# Nanobody substitutions against a Deinococcus XRE family regulator

Target, an XRE family transcriptional regulator from Deinococcus (possibly one domain of it): MLIRIARRSVHGYRDRVRKQPDRIYEGRKPQPLGARTGRKNLTGPQLRQARLERQPQWSLEELSQALLRTANIELSESALSKIENGQRSVYDYELQAFAMTLDVSLDWLVNGEHLP

Starting nanobody: QVQLVESGGGLVQAGDSLRLSCAASGRTSSLARMGWFRQAPGKERERVASISILVGKTDYADSVKGRFTISRDNAKRTLYLQMNTLKPEDTAVYYCAASVSRKWSYWGQGTQVTVSS

Computed backbone of the complex, before any changes:
Amino acid sequence: MLIRIARRSVHGYRDRVRKQPDRIYEGRKPQPLGARTGRKNLTGPQLRQARLERQPQWSLEELSQALLRTANIELSESALSKIENGQRSVYDYELQAFAMTLDVSLDWLVNGEHLP
Amino acid sequence: QVQLVESGGGLVQAGDSLRLSCAASGRTSSLARMGWFRQAPGKERERVASISILVGKTDYADSVKGRFTISRDNAKRTLYLQMNTLKPEDTAVYYCAASVSRKWSYWGQGTQVTVSS
Repeated sequence: MLIRIARRSVHGYRDRVRKQPDRIYEGRKPQPLGARTGRKNLTGPQLRQARLERQPQWSLEELSQALLRTANIELSESALSKIENGQRSVYDYELQAFAMTLDVSLDWLVNGEHLP
Repeated sequence: QVQLVESGGGLVQAGDSLRLSCAASGRTSSLARMGWFRQAPGKERERVASISILVGKTDYADSVKGRFTISRDNAKRTLYLQMNTLKPEDTAVYYCAASVSRKWSYWGQGTQVTVSS
């Protein structure tokens, strides 16, 4: 349950510093989303659900091609697989592309069935 | 969370036109799609028309293409179905529906449309 700020590149000015046998500086670094669970995104389960609820179901290749056609973004099957499994972060414009391509809401992509 | 109320149904003659309205209230900013479905006695509910909120893409059942038009008033949170050249086969209870996912989770109570010959 530790929240951290992005590491290392915290410094804009050159103050000397750091090398270590052990650890360098550790101010608060950003934690990935889901650091307590290991996930790097909120949307993976919903993305997978929406893809598989197409009739007929879409493969990852079909989703990749649909994203290119509909939203003009390139995401490989491998990248989409990692997103679905929570292993890759997702940019806001990628979330928008998912919503547009799969006809689901941004709120649902982030929150799932527990919409506020 | 989202409530849908249909209006505009009634009894009409074959060849007539009728416009259905669906007022949406509640948390409507999170909707992905809205649509019209219908169910005749003894038959399964079928999709008549739908519209994607974000993209604006419309889709129609083959049986109504060219006769029915779905539209939405962005400011009034109202979905419309303009039904022209009505046929006795269009007789059904018409339902407004909405979704946030791929599943249609919100439904109105329906409005009866009866088309006599």

The site combined helical target residues (E53, A99, M100, D107, W108) with loops, including D103 to S105 and the C-terminal tail. In CDR1, binder R27 formed a salt bridge with target D107, while binder S30, A32 and R33 lay along target D103 to D107. CDR2 covered target A99 and M100, and CDR3 reached target E53, R54, D103 and W108.

Numbering is sequential along each chain and follows no antibody scheme. All structures and effects came from comparing predicted complexes, and nothing was measured. Each round was judged against the parent sequence, meaning the best design up to that point.

## Round 1: A32→D

With A32→D in CDR1, computed binding went down sharply. The alanine had rested against target V104 and S105, and the variant had no reliable docked position. A carboxylate is costly to bury against valine, and acidic target D103 was nearby, so the spot probably suited neither the charge nor the extra size.

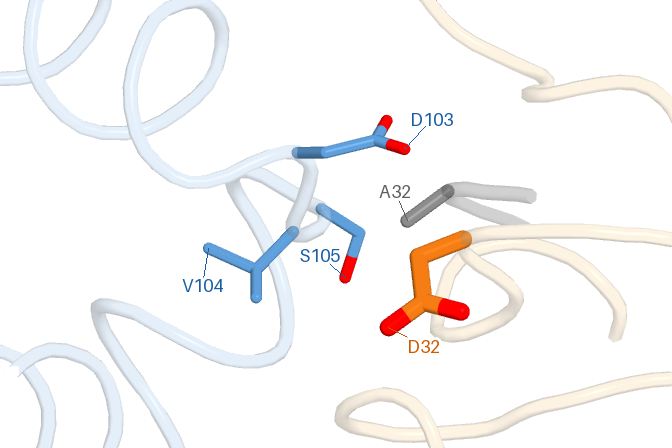
Binder A32→D near target D103, V104 and S105, with the old side chain gray, the new one orange and target residues blue. Dashes in these pictures mark polar contacts in a single prediction; the discussion ignores those that don't recur across predictions.

## Round 2: V100→W

V100→W in CDR3 lowered computed binding. The valine had packed against target W108 and shared a backbone hydrogen bond with target S105. With tryptophan, the complex could not be placed with confidence. The large ring may have kept the two backbones from approaching closely.

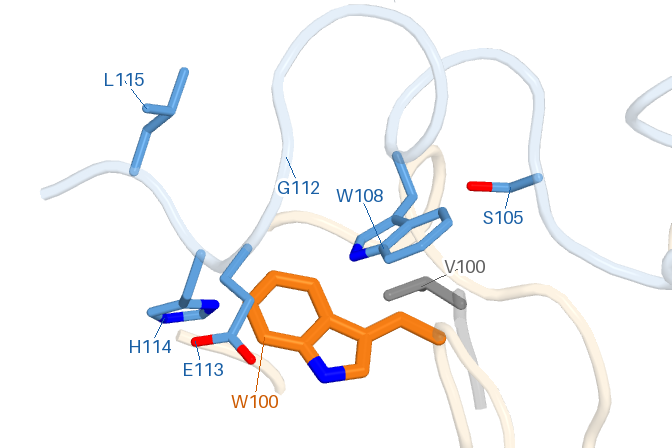
Binder V100→W with target S105, W108 and G112 to L115.

## Round 3: R27→H/L31→N

Computed binding fell steeply for the CDR1 pair R27→H/L31→N, and no dependable pose emerged. Besides its salt bridge to target D107, the arginine had touched target P116 and hydrogen-bonded to its backbone. The leucine had only grazed target S105. Histidine is shorter than arginine and mostly neutral, which makes it a plausible cause, but the two substitutions were not separated.

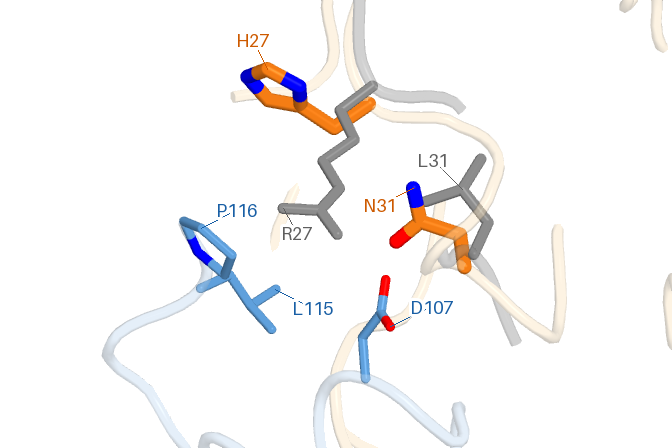
Binder R27→H/L31→N, laid onto the earlier pose, near target D107, L115 and P116.

## Round 4: S101→T

S101→T in CDR3 sent computed binding up by a large margin. Threonine kept serine's packing against target W108 and added a hydrogen bond to target E53. Its extra methyl group may have helped orient the hydroxyl.

Elsewhere, binder S29 began packing against target D107 and hydrogen-bonded to it, while its backbone bonded to target S105. Binder S30, A32 and V55 lost their packing against target D107, S105 and M100, respectively. The gain may therefore have reflected a wider resettling of the loops. This variant became the parent sequence.

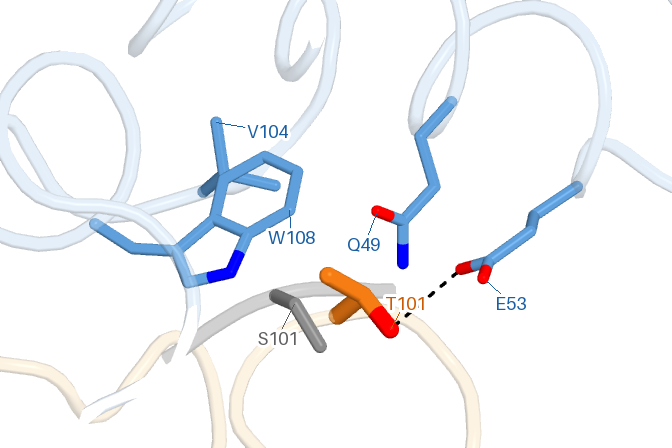
Binder S101→T with target Q49, E53, V104 and W108.

## Round 5: S29→F

After S29→F in CDR1, predicted binding went down a long way. Phenylalanine still touched target D107, but serine's hydrogen bonds to target D107 and S105 were gone. So were those from binder S52 to target D103 and from binder T101 to target E53. Some packing seen in the starting design returned, but the bulky ring seemed to have disrupted polar contacts well beyond its own loop.

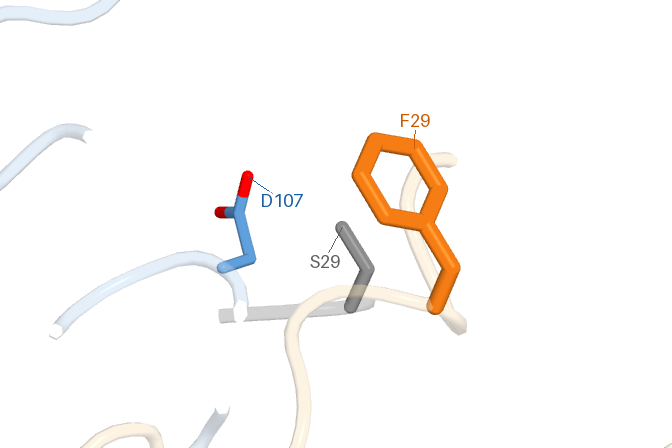
Binder S29→F beside target D107.

## Round 6: L31→F

L31→F, also in CDR1, brought computed binding down. Both side chains made only marginal contact with target S105, and the only contact lost was packing between binder R102 and target E53. The contacts did not explain the drop well, although an effect on loop shape was possible.

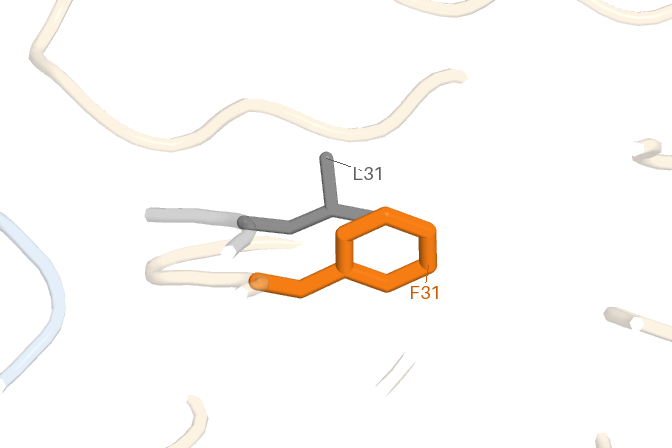
Binder L31→F, with no target residue close enough to be drawn.

## Round 7: L54→K

Modelled binding dropped heavily with L54→K in CDR2. Lysine packed against target A99 and M100 as leucine had. Binder A32 lost touch with target V104, while binder R27 gained a hydrogen bond to the backbone of target E113. The likely problem was placing a charged amine on a nonpolar patch, which can be costly even when the packing partners stay the same.

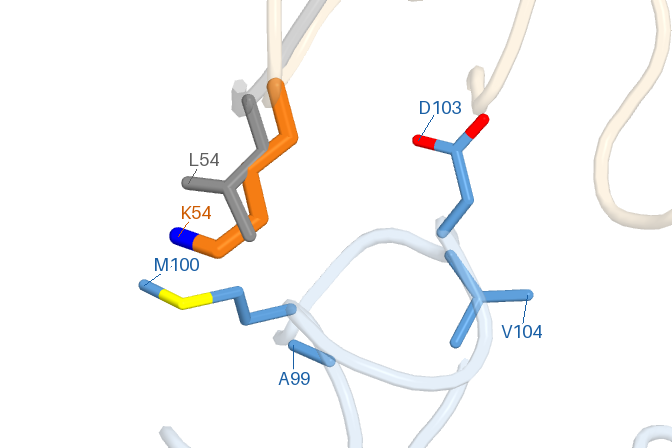
Binder L54→K with target A99, M100, D103 and V104.

## Round 8: R27→K

R27→K in CDR1 caused a large fall in computed binding. Lysine kept the salt bridge to target D107, but the pose shifted and binder S29 lost its contacts with target S105 and D107. Renewed contacts from binder A32, V55 and V100 did not compensate. Positive charge alone was evidently insufficient, perhaps because arginine's reach and broad guanidinium group held the loop in position.

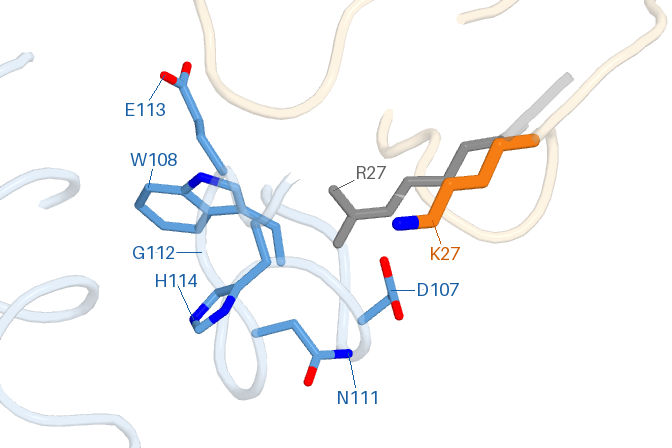
Binder R27→K with target D107, W108 and N111 to H114.

## Round 9: R102→T

R102→T in CDR3 left computed binding about level. Arginine had packed against target E53 and R54, putting its charge close to the latter's. Threonine removed that like-charge pairing and hydrogen-bonded to target E53, but no longer reached target R54. These effects may have cancelled, and the parent sequence kept its arginine.

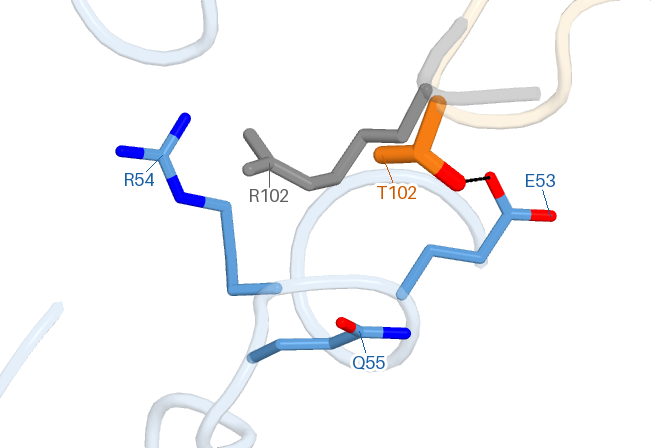
Binder R102→T with target E53, R54 and Q55.

## Round 10: R27→E

For R27→E, predicted binding went far down, with no trustworthy pose. The substitution replaced the salt-bridge partner of target D107 with another acid, so repulsion was a likely contributor. Since lysine had also fared badly, the position appeared to need both the charge and the shape of arginine.

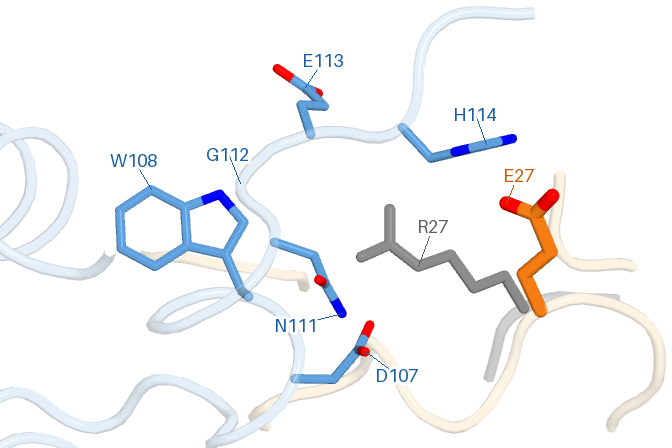
Binder R27→E near target D107, W108 and N111 to H114.

## Round 11: L54→F

Computed binding was essentially unchanged by L54→F. Phenylalanine covered the same target residues as leucine, A99 and M100. Taken with the lysine result, this suggested that the patch preferred a nonpolar side chain but had some latitude in shape. Leucine stayed in the parent sequence.

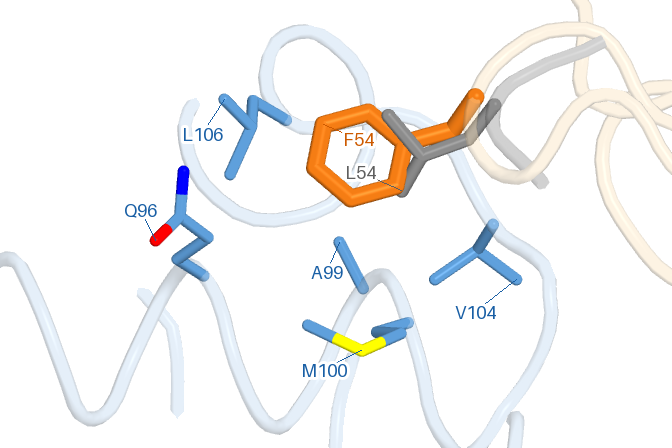
Binder L54→F with target Q96, A99, M100, V104 and L106.

## Round 12: S29→R

S29→R pushed computed binding down. Arginine kept the backbone hydrogen bond to target S105 and the packing against target D107. However, it lost serine's hydrogen bond to that aspartate and formed no salt bridge in exchange. As with phenylalanine, a large side chain seemed unable to replace a short, well-placed hydroxyl.

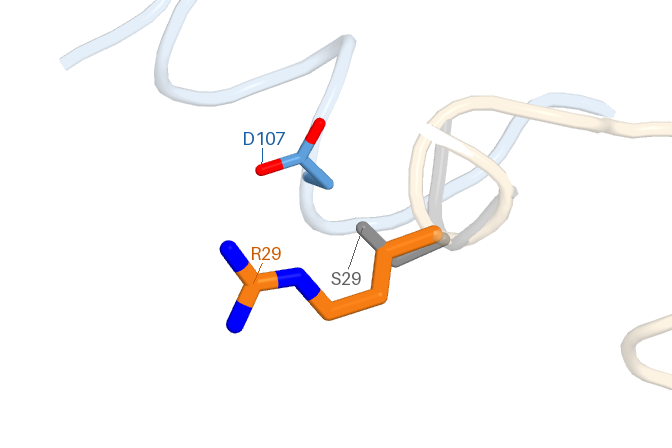
Binder S29→R beside target D107.

## Round 13: R27→G/L54→W

R27→G/L54→W, spanning CDR1 and CDR2, reduced computed binding greatly and left the docking uncertain. Glycine removed the side chain that had paired with target D107, while tryptophan enlarged the one that had covered target A99 and M100. Earlier rounds made the loss of arginine a sufficient explanation, so little could be concluded about the tryptophan.

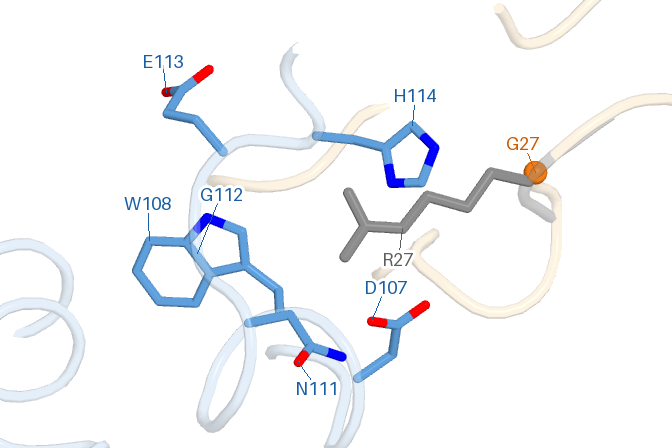
Binder R27→G, laid onto the earlier pose, near target D107, W108 and N111 to H114.

## Round 14: A32→P

Predicted binding went down sharply with A32→P. The alanine had packed against target V104, whereas the proline variant found no convincing placement. Proline restricts the backbone and lacks an amide hydrogen, so it may have distorted CDR1. Together with the aspartate result, this pointed to a close-fitting position with little tolerance for change.

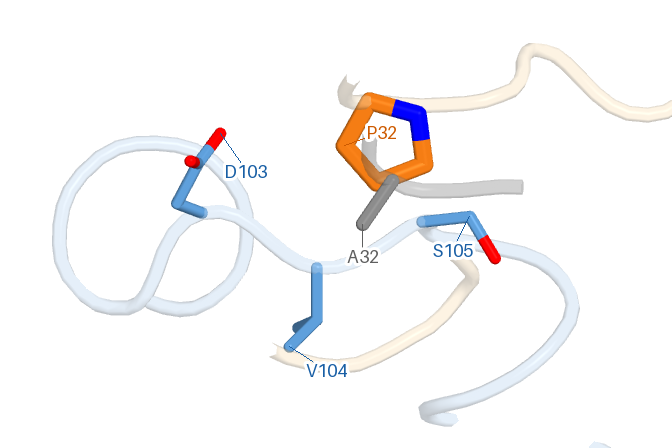
Binder A32→P near target D103, V104 and S105.

## Round 15: S30→V

With S30→V in CDR1, computed binding went up. The backbone hydrogen bond to target S105 survived, and valine added packing against target W108. Binder R27 also gained a hydrogen bond to the backbone of target E113. Because serine had been bonding through its backbone, its hydroxyl was apparently expendable in favor of more nonpolar surface. The substitution was carried forward.

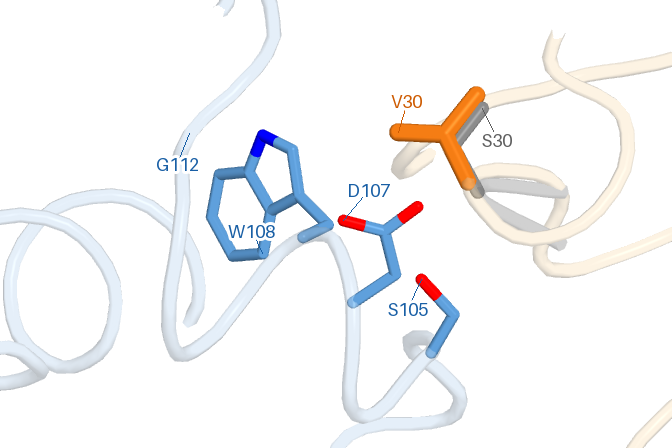
Binder S30→V with target S105, D107, W108 and G112.

## Round 16: R33→H/V55→L

R33→H/V55→L raised computed binding. In CDR1, the arginine had by now been forming a salt bridge with target D103, and histidine replaced this with a hydrogen bond. In CDR2, valine had scarcely reached target M100, whereas the longer leucine packed against target D103. Binder Y106 in CDR3 also gained a hydrogen bond to target E113. The pair may have fitted around the aspartate more closely, though neither substitution could be credited alone. Both entered the parent sequence.

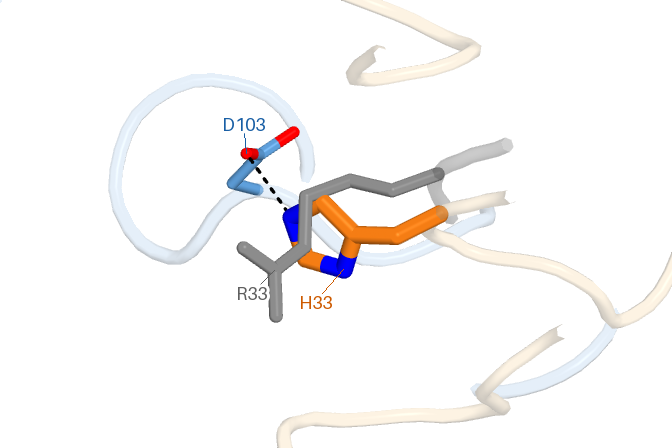
Binder R33→H beside target D103.

## Round 17: S29→F

On the updated parent sequence, S29→F took computed binding far down. Serine had still been hydrogen-bonding to target S105 and D107, and this time phenylalanine gave no credible pose. The intervening substitutions had apparently not made this position any more tolerant of a ring.

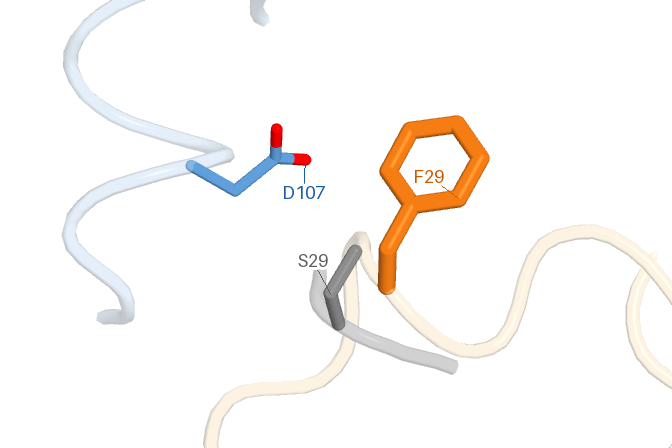
Binder S29→F near target D107.

## Round 18: V30→A/L55→A

Computed binding went down steeply with V30→A/L55→A. In CDR1, alanine retained valine's backbone hydrogen bond to target S105 and its packing, which was now against target D107. In CDR2, alanine lost leucine's contact with target D103 and found no stable replacement. Binder V100 and Y106 also lost contact with target E113. Reduced packing was a plausible cause, but the blame could not be assigned to either position.

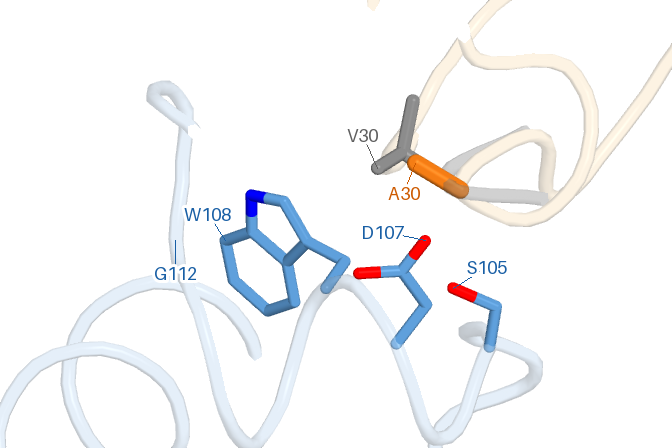
Binder V30→A with target S105, D107, W108 and G112.

## What the predictions favor

The best design came from round 16 and carried S30→V/R33→H/V55→L/S101→T. Its computed binding was far above that of the start, and its interface was confidently predicted.

Final nanobody: QVQLVESGGGLVQAGDSLRLSCAASGRTSVLAHMGWFRQAPGKERERVASISILLGKTDYADSVKGRFTISRDNAKRTLYLQMNTLKPEDTAVYYCAASVTRKWSYWGQGTQVTVSS

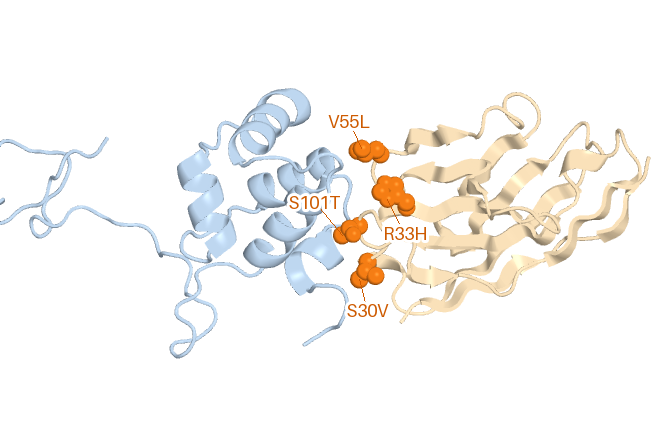
The whole final complex, with the target pale blue, the binder pale orange and side chains that differ from the start shown as orange spheres.

Around target S105 and D107, the predictions favored a precisely fitted CDR1. Binder position 27 needed arginine, which paired with target D107 and bonded to the backbone of target G112 and E113. Position 29 did best with serine's small hydroxyl, position 30 with a compact nonpolar valine, and position 32 with alanine.

Target W108 and E53 were best served by valine at binder position 100 and threonine at 101, the latter both packing and hydrogen-bonding. Binder Y106 added a hydrogen bond to target E113, while position 102 accepted arginine or threonine. Target A99 and M100 suited leucine or phenylalanine at binder position 54. Target D103 was met by hydrogen bonds from binder H33 and S52 and by packing from binder L55, though the separate value of each was untested.

The predictions argued against replacing binder R27, even with lysine, and against large side chains at binder positions 29 and 100. They also disfavored phenylalanine at 31, aspartate or proline at 32, lysine at 54, and trimming positions 30 and 55 together to alanine.